# Nanobody design against the Nudix hydrolase NudL

Target, NudL from Chloroflexota (possibly one domain of the protein): MNPTESEIISRLQAAQARPHTDGYVERRSDSPKCAAALVPLLRQDGEWHLLFTRRSDSVENHKGQVSFPGGACDGGETTPEETALREAQEEIGIEPRQVRVLGRLNSMLTITSFMVTPVVGVIPWPTVFKPEAAEVARIFTMPLNWLAERSNRWEFVVPGRGHSVIVYHPFDGEILWGATARMTVDLLELLAA

Starting nanobody, numbered sequentially along the chain: QVQLQESGGGLVQAGGSLRLSCAVSGSISSIDTVGWYRQAPGKQREFVASILITGITFYRDSVKGRFTISRDNAKNTVYLQMNSLKPEDTAVYYCNARNDDFGFKDLELDYWGQGTQVTVSS

Backbone model:
């Protein structure tokens, strides 16, 4: 898959055109806390890639979690775009004005009661990143076409959960799984429809 | 409010075996990862093994082939079977539970047990 930015924007807009909120969110809402992530797209050798980080967990022989830049909203932030761009600047050093925001994916409720809004944006490439060493051990990319190939991931049905758990095969020594993988698949499914 | 209770530690001769248990209060199906860490006197705590809710496992290189992590969802318990034990395996072993929080530090919620002593005599 190799959509244009305009095609991505159009699909994100169509997905967000619901007239009301999901009934599950309203039925389960104890006023979940606000969070956002930047889903960073970039062009490398004529192909789309997603940028990921790996956390600095500092535990020997334990790989940190692969994630998008993101975190909890600050008290003065009124949009998920503000949160996503601030977190990306803090974690990988990219300035908000360098990001072309394309739109949002549907929000995801975490087990810890955060509502995470994914913000899809295009970042410059190549560029010099400034990883926050206390939080980020590695910045790397995965090709969107590799992520789109269904044979590169497993989906596990877990009894007692309302959703499957996604685990990608290793890529460049990194394992994408869980909520970050779900967010990735949500983007891929949107772009394939 | 997840609580973790380790058991199964003790004294064993080199080459022997022990099985550690980590009982999880509440529903283990709400926990994405359960793992074992260990700390020897004068050393930093180090990763030993972990098991995802999917059943996928990870091991520290020095224990691969000797240790096996497993989970029993019906009993809300995670096990660490430790075989071919060496004096270097002597440590306090801690159970850890984590939920998937997208890797965001602000959302992170870890639970730790109190630890169980494993002593391997030569």
């Amino acid at each position: 898959m190799n959509p244009t930015e305009s095609e991505i924007i159009s699909r994100l807009q169509a997905a967000q055109a619901r007239p009301h909120t999901d009934g599950y969110v309203e039925r389960r809402s104890d006023s979940p806390k606000c969070a956002a992530a930047l889903v960073p797209l970039l062009r490398q050798d004529g192909e789309w890639h997603l940028l990921f980080t790996r956390r600095s967990d500092s535990v020997e022989n334990h790989k940190g979690q692969v994630s998008f830049p993101g975190g909890a909203c600050d008290g003065g932030e009124t949009t998920p775009e503000e949160t996503a761009l601030r977190e990306a600047q803090e974690e990988i050093g990219i300035e908000p004005r360098q990001v072309r925001v394309l739109g949002r994916l549907n929000s995801m409720l975490t087990i810890t009661s955060f509502m995470v809004t994914p913000v899809v944006g295009v970042i410059p490439w190549p560029t010099v990143f400034k990883p926050e060493a206390a939080e980020v051990a590695r910045i790397f990319t995965m090709p969107l076409n590799w992520l789109a190939e269904r044979s590169n991931r497993w989906e596990f049905v877990v009894p007692g959960r309302g959703h499957s758990v996604i685990v990608y095969h290793p890529f460049d020594g990194e394992i994408l799984w869980g909520a970050t993988a779900r967010m990735t698949v949500d983007l891929l499914e949107l772009l394939a429809a | 409010q997840v609580q973790l209770q380790e058991s199964g530690g003790g004294l064993v001769q080199a080459g022997g075996s022990l099985r550690l248990s980590c009982a999880v209060s509440g529903s283990i199906s709400s926990i994405d990862t359960v793992g074992w860490y260990r700390q020897a006197p004068g050393k930093q705590r180090e990763f030993v093994a972990s098991i995802l809710i999917t059943g996928i496992t990870f091991y520290r290189d020095s224990v691969k082939g000797r240790f096996t992590i497993s989970r029993d969802n019906a009993k809300n318990t995670v096990y660490l079977q430790m075989n071919s034990l060496k004096p270097e395996d002597t440590a306090v072993y801690y159970c850890n539970a984590r939920n998937d929080d997208f890797g965001f530090k602000d959302l992170e919620l870890d639970y730790w047990g109190q630890g169980t002593q494993v002593t391997v005599s030569s």

All structures and effects on binding described here come from calculation rather than experiment.

## CDR1 and the flanks of CDR3

The first step puts leucine in place of Ser29, in the binder's CDR1, and is predicted to leave binding about the same. Serine only grazes the target's Pro159 and Arg161. Leucine rests against target Val158 and Pro159, and its backbone makes a hydrogen bond with Arg161. The added contact brings no clear benefit, so the starting design remains the parent.

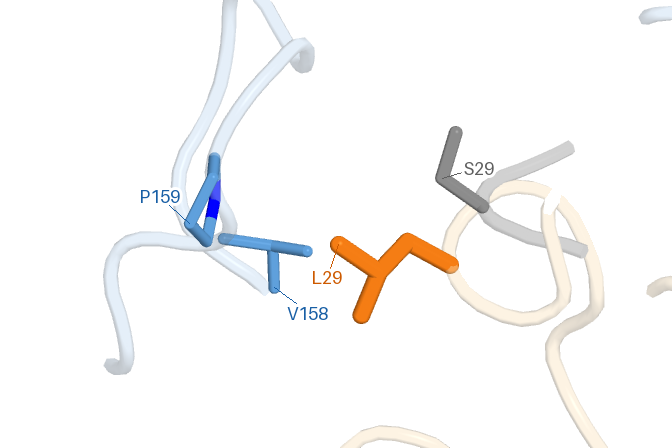
Leucine in place of Ser29 near target Val158 and Pro159, with the old side chain in gray, the new one in orange and the target's residues in blue. Only one of the repeated predictions is pictured each time, with dashes for its possible hydrogen bonds; a bond that most other predictions lack is treated as absent in the text.

Glycine in place of Leu109, in CDR3, is expected to hurt. Leucine lies against the target's Thr112, whereas glycine has no side chain and makes only faint contact with target Ile111 and Thr112. The likely cost is the lost nonpolar cover, perhaps along with a more flexible loop. Leu109 stays.

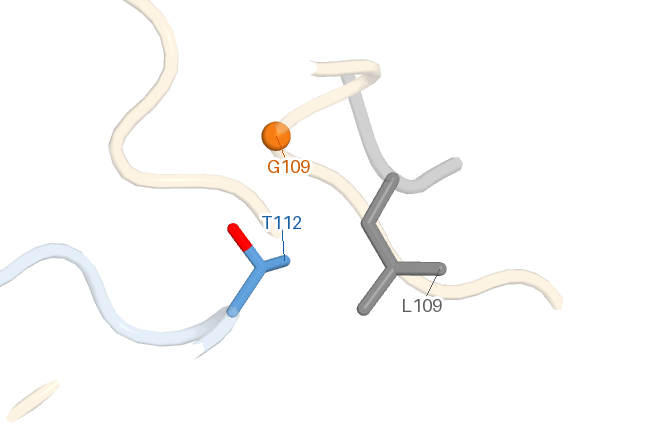
Glycine in place of Leu109, beside target Thr112.

Isoleucine in place of Ser30, in CDR1, is predicted to boost binding. The small, polar serine hardly reaches the target's Ile111 and Arg161, while isoleucine settles against Ile111. Pairing two hydrophobic side chains plausibly accounts for the gain, although other contacts move too: binder Ser29 now meets target Gly160, and binder Ile56 meets target Ile175. The design with Ile30 becomes the parent.

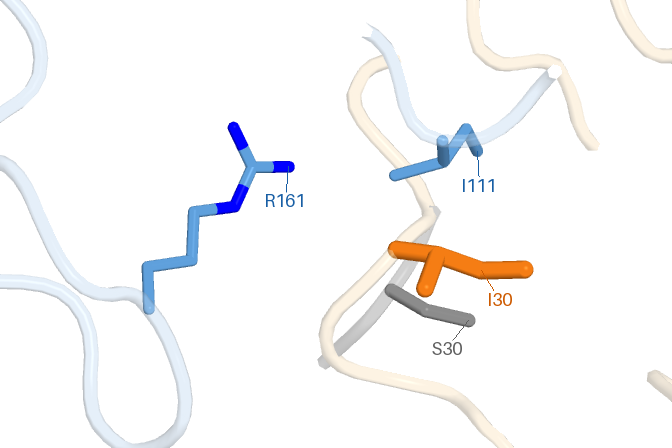
Isoleucine in place of Ser30, with target Ile111 and Arg161.

The calculation disfavors glycine in place of Asn99, in CDR3. Asparagine also leans on the target's Ile111, and glycine keeps no stable contact with the target. Even a polar side chain can cover a hydrophobic neighbor, and removing it may also loosen CDR3. The parent keeps Asn99.

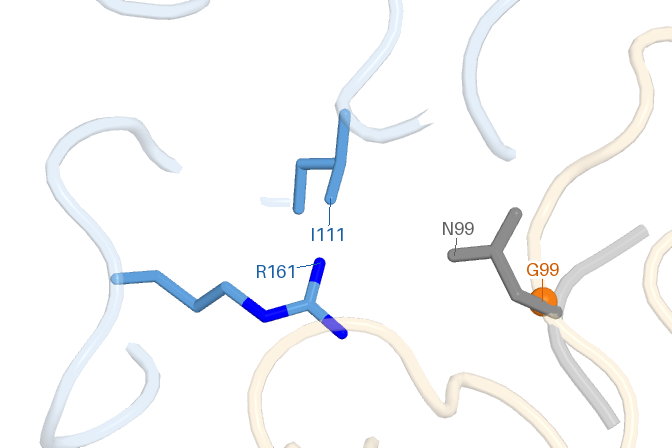
Glycine in place of Asn99, with target Ile111 and Arg161.

With isoleucine in place of the binder's Leu109, predicted binding hardly changes. Both side chains sit against the target's Thr112. Together with the glycine result, this suggests that the position needs some nonpolar bulk but is indifferent to where the side chain branches. The edit is not carried forward.

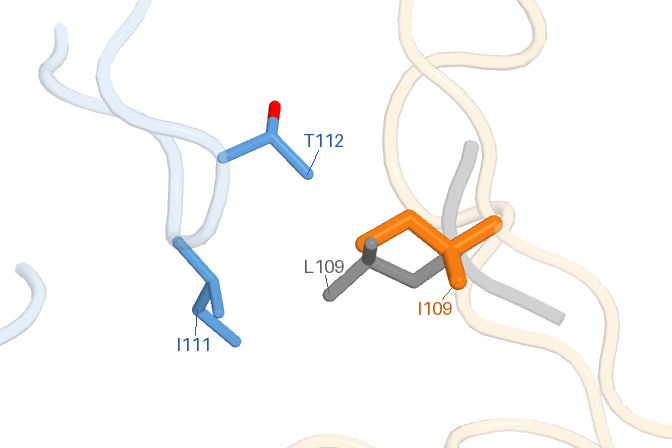
Isoleucine in place of Leu109, next to target Ile111 and Thr112.

## Binder positions 107, 50 and 105

Proline in place of Leu107, in CDR3, is predicted to diminish binding sharply. Leucine fits against a nonpolar patch formed by the target's Ala35, Ala72 and Phe114. Proline holds no lasting contact, and the binder shifts on the target. Its ring restricts the backbone and lacks an amide hydrogen, so it may distort the loop as well as vacate the patch. The edit is dropped.

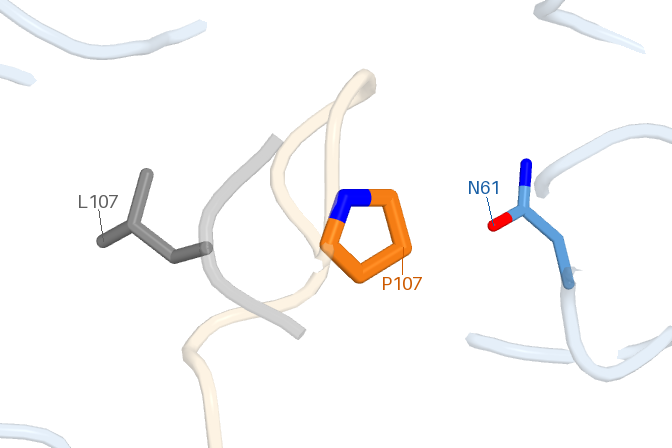
Proline in place of Leu107, with the old binder laid onto the new pose and target Asn61 drawn.

Tyrosine in place of Ser50, in CDR2, is expected to hurt. Serine just brushes the target's His62, and tyrosine reaches to target Lys63. Meanwhile, the contacts of binder Ser29, Thr54 and Ile56 with target Gly160, Val167 and Ile175, respectively, disappear. Those losses recur with unrelated edits, so they say little about tyrosine itself, and the contacts leave the cause unclear. Ser50 is retained.

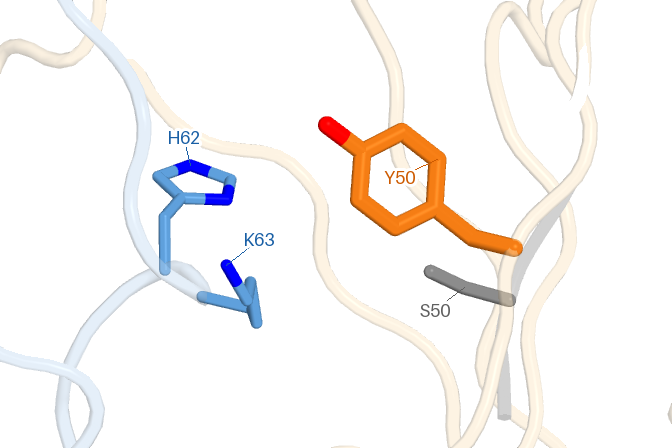
Tyrosine in place of Ser50, with target His62 and Lys63.

Tyrosine in place of the binder's Leu107 is disfavored by the calculation. It gives up leucine's hold on the target's Ala35, Ala72 and Phe114 and finds no steady partner, perhaps because the large, rigid ring does not fit the same space. New framework hydrogen bonds, from binder Tyr37 to target His62 and from the backbone of binder Arg45 to that of target Glu60, do not make up the difference. The parent is unchanged.

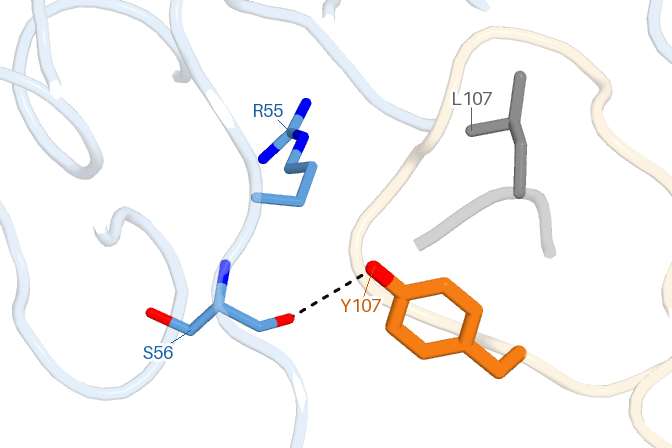
Tyrosine in place of Leu107, with the old binder laid onto the new pose and target Arg55 and Ser56 drawn.

The next step, asparagine in place of the same Leu107, is predicted to diminish binding. Asparagine is close to leucine in shape, and it stays against the target's Phe114 while hydrogen bonding to target Thr112. It loses the target's Ala35 and Ala72, however. Taken with proline and tyrosine, this suggests that the patch prefers a side chain that is both nonpolar and about leucine's size. Leu107 stays.

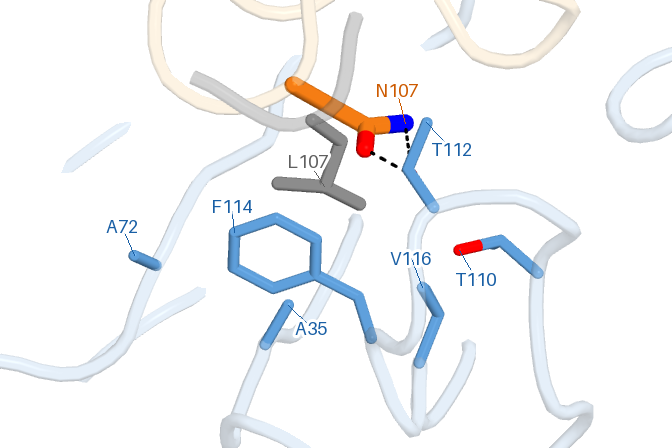
Asparagine in place of Leu107, among target Ala35, Ala72, Thr112 and Phe114.

Tyrosine in place of Lys105, in CDR3, is expected to hurt badly. In this parent, lysine makes only glancing contact with the target's Arg55. Tyrosine lies against target Arg55 and Glu135 and hydrogen bonds to the backbone of target Ser56 and Ala134, so its own contacts do not explain the result. Charge may matter, since Lys105 forms a salt bridge with target Glu135 in the starting design, and the edited binder has its Arg98 near the similarly charged target Arg55. The parent keeps lysine.

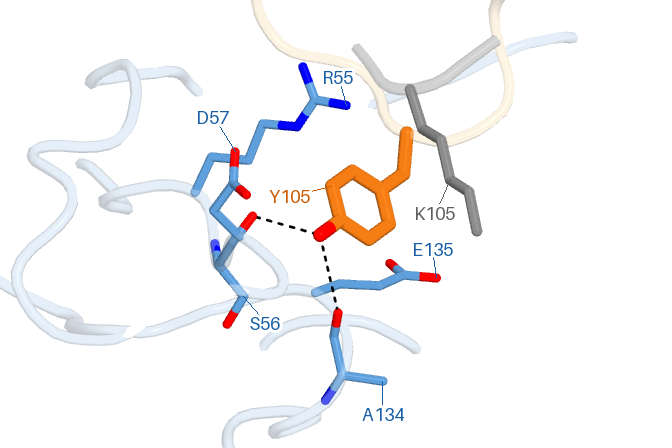
Tyrosine in place of Lys105, with target Arg55, Ser56, Ala134 and Glu135.

## Contacts across the three CDRs

Valine in place of Thr54, in CDR2, makes no clear difference to predicted binding. Threonine sits against the target's Phe156 and Val167, and valine keeps both while adding target Val165. The two side chains have nearly the same shape, with a methyl replacing a hydroxyl, and this hydrophobic surface appears to accept either. Thr54 remains in the parent.

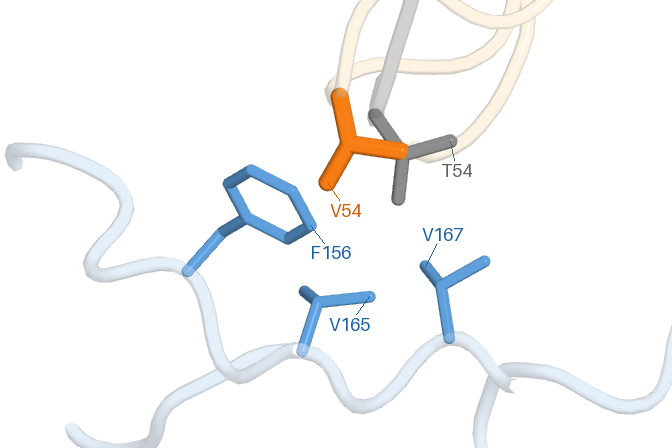
Valine in place of Thr54, with target Phe156, Val165 and Val167.

Lysine in place of Asp101, in CDR3, is predicted to diminish binding. Aspartate nestles against the target's Gly178 and Ala179, hydrogen bonding to the Ala179 backbone through both its side chain and its main chain. Its backbone also bonds to target Gln65. Lysine retains only a slight touch on Gln65. Ala179 lies at the start of a helix, where exposed backbone amides typically suit a short acidic side chain, and a long, positive one is probably a poor match. The edit is discarded.

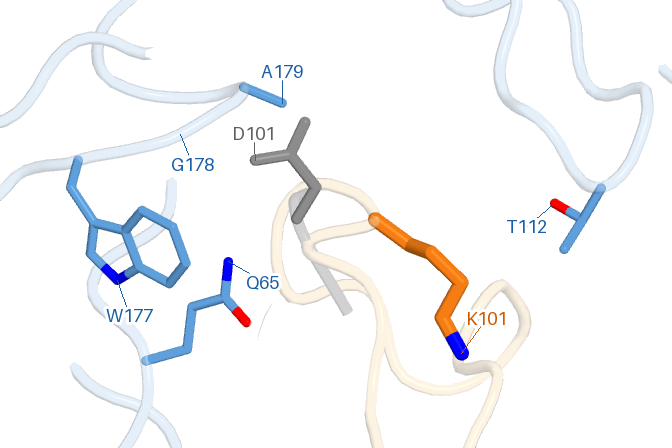
Lysine in place of Asp101, with target Gln65, Gly178 and Ala179.

The calculation disfavors valine in place of the binder's Ile30. Isoleucine is in firm contact with the target's Ile111, but valine, one carbon shorter, only skims target Ile111 and Arg161, much as serine does. Hydrophobic character alone seems insufficient here without the length to reach Ile111. Ile30 is kept.

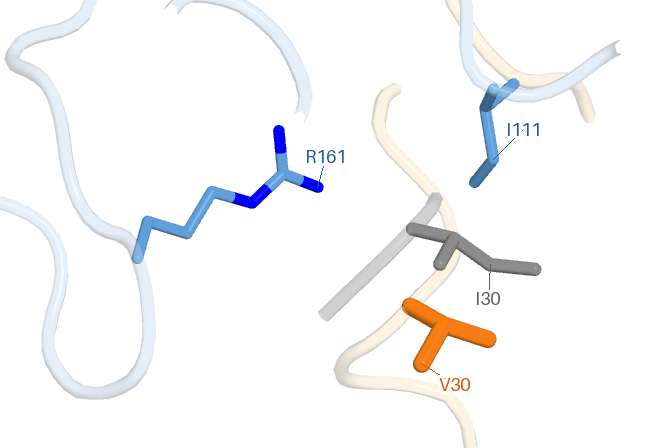
Valine in place of Ile30, with target Ile111 and Arg161.

Valine in place of the binder's Ser50 is expected to hurt. It loses serine's light contact with the target's His62 and gains no steady replacement, and binder Tyr37 comes away from target Val59. Since tyrosine also fares worse, a small residue may best preserve the arrangement of this binder face, though the direct contacts are too slight to settle the matter. Serine stays.

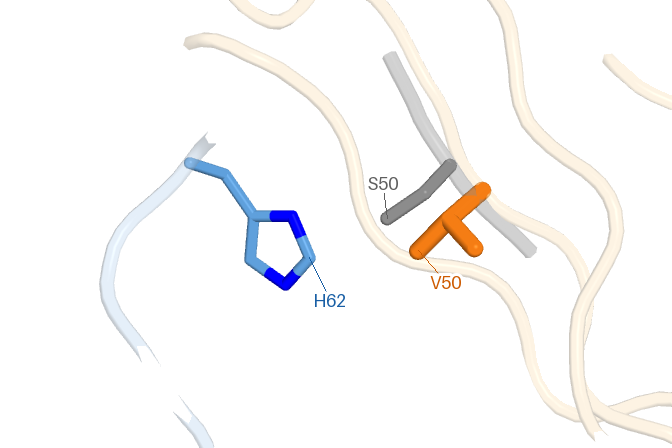
Valine in place of Ser50, near target His62.

## The middle of CDR3 and the CDR2 loop

Methionine in place of Phe104, in CDR3, is favored by the calculation. Phenylalanine lies against the target's Ala37, Gly70 and Gly71. Methionine keeps Ala37 and Gly70 and trades Gly71 for target Val116, while the neighboring binder Gly103 gains a backbone hydrogen bond to target Ser67. A slender, flexible hydrophobic chain may fit this site better than a rigid ring and let the loop settle. The new parent carries Met104 together with Ile30.

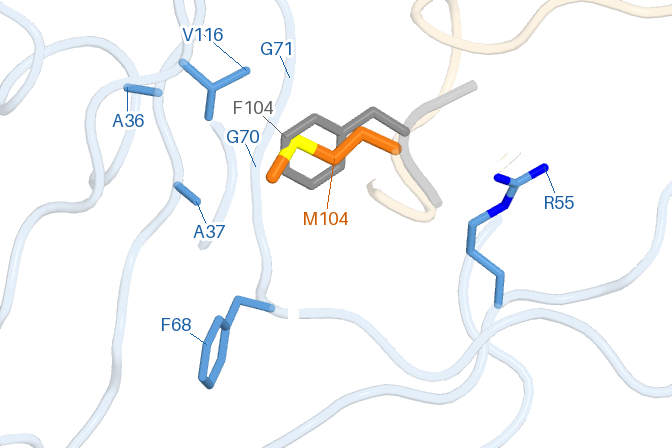
Methionine in place of Phe104, with target Ala37, Gly70, Gly71 and Val116.

Threonine in place of the adjacent Gly103 is predicted to diminish binding greatly. Glycine's backbone bond to the target's Ser67 gives way to one with target Arg55, and the new side chain presses against target Gln65. Binder Asp101 also loses contact with target Gly178. Glycine allows backbone angles that a branched residue resists, so threonine probably reshapes this closely fitted stretch of CDR3. Gly103 is retained.

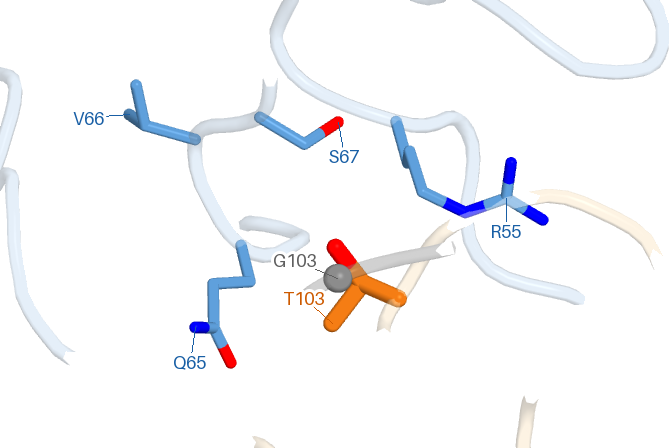
Threonine in place of Gly103, with target Arg55, Gln65 and Ser67.

With threonine in place of Ile53, in CDR2, the calculation shows little change. Isoleucine rests on the target's Val158 and Val165, whereas threonine scarcely meets Val158. Elsewhere, binder Leu107 gains target Ala35 and Thr110, and binder Met104 loses target Val116. Either the contact at position 53 contributes little or these shifts offset its loss. The parent keeps isoleucine.

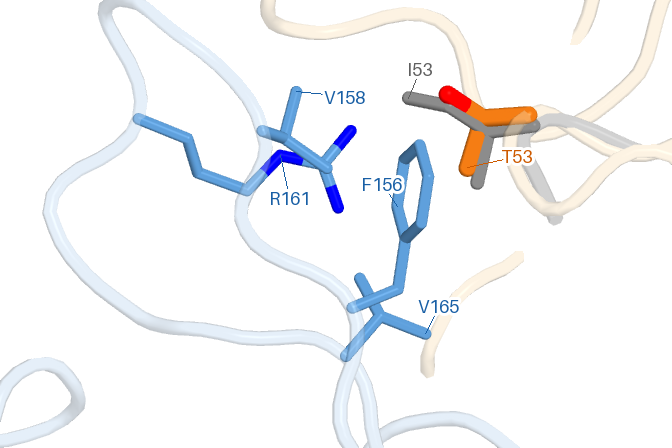
Threonine in place of Ile53, with target Val158 and Val165.

Glutamine in place of the binder's Asp101 is expected to hurt. It preserves contact with the target's Ala179 and the hydrogen bond between their backbones, but loses aspartate's side-chain bond to that residue and the contact with target Gly178. The bond between binder Gly103 and target Ser67 also goes. Glutamine and lysine are both longer than aspartate and both lack its negative charge, so either property could be what matters. Asp101 stays.

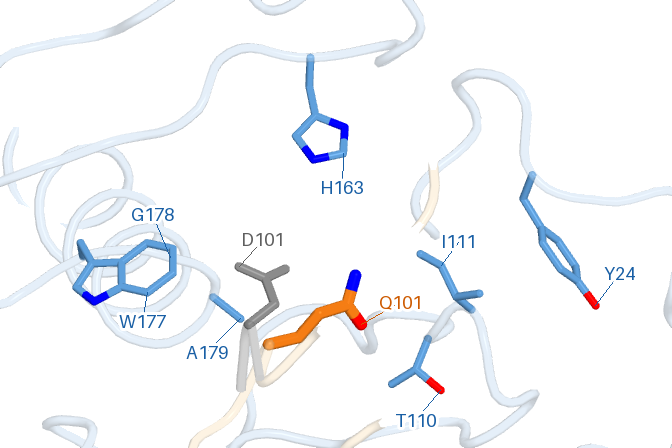
Glutamine in place of Asp101, with target Trp177, Gly178 and Ala179.

## The interface as a whole

The best design carries isoleucine in place of Ser30 and methionine in place of Phe104. It is predicted to bind far better than the starting nanobody, and its modelled interface is a confident one.

Final sequence: QVQLQESGGGLVQAGGSLRLSCAVSGSISIIDTVGWYRQAPGKQREFVASILITGITFYRDSVKGRFTISRDNAKNTVYLQMNSLKPEDTAVYYCNARNDDFGMKDLELDYWGQGTQVTVSS

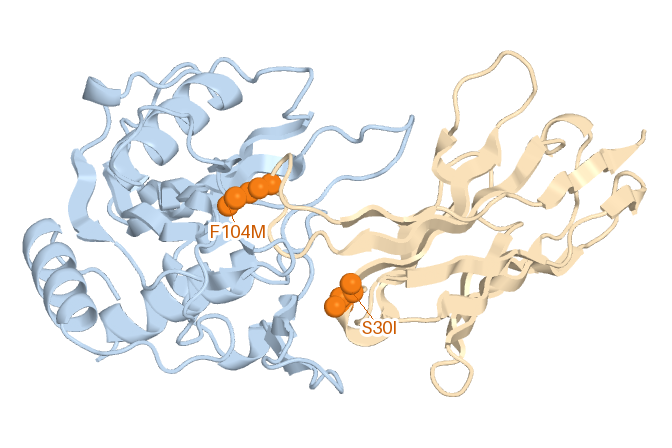
The whole final complex, with the target in pale blue, the binder in pale orange and the side chains that differ from the start as orange spheres.

The predictions favor a binder whose CDR3 carries much of the interface. That means a short acidic residue at position 101 against the backbone of target Ala179, glycine at 103 beside target Ser67, and flexible, nonpolar methionine at 104 against target Ala37, Gly70 and Val116. Leucine is preferred at 107, by target Phe114, and leucine or isoleucine suits 109, by target Thr112. The target's Ile111 is best covered by a long enough hydrophobic side chain at binder position 30, along with Asn99. Binder Lys105, which pairs with target Glu135 in the final model, is favored over tyrosine.

Other contacts appear in the model but are untested by edits. Binder Phe102 occupies a largely hydrophobic site lined by target Met108, Thr110, Val116, Ala179 and Met183. Salt bridges join binder Asp32 to target Arg161, binder Arg60 to target Glu60, and binder Asp100 and Glu108 to target Arg55.

Binder positions 29, 53 and 54 tolerate the edits tried without a predicted gain. The calculations argue against enlarging Ser50 or Gly103, replacing Asp101 with a longer neutral or positive residue, shortening Ile30, reducing Asn99 or Leu109 to glycine, and placing proline, tyrosine or asparagine at 107. Overall, they favor side chains matched in size and polarity to each site, and extra contact alone does not reliably help.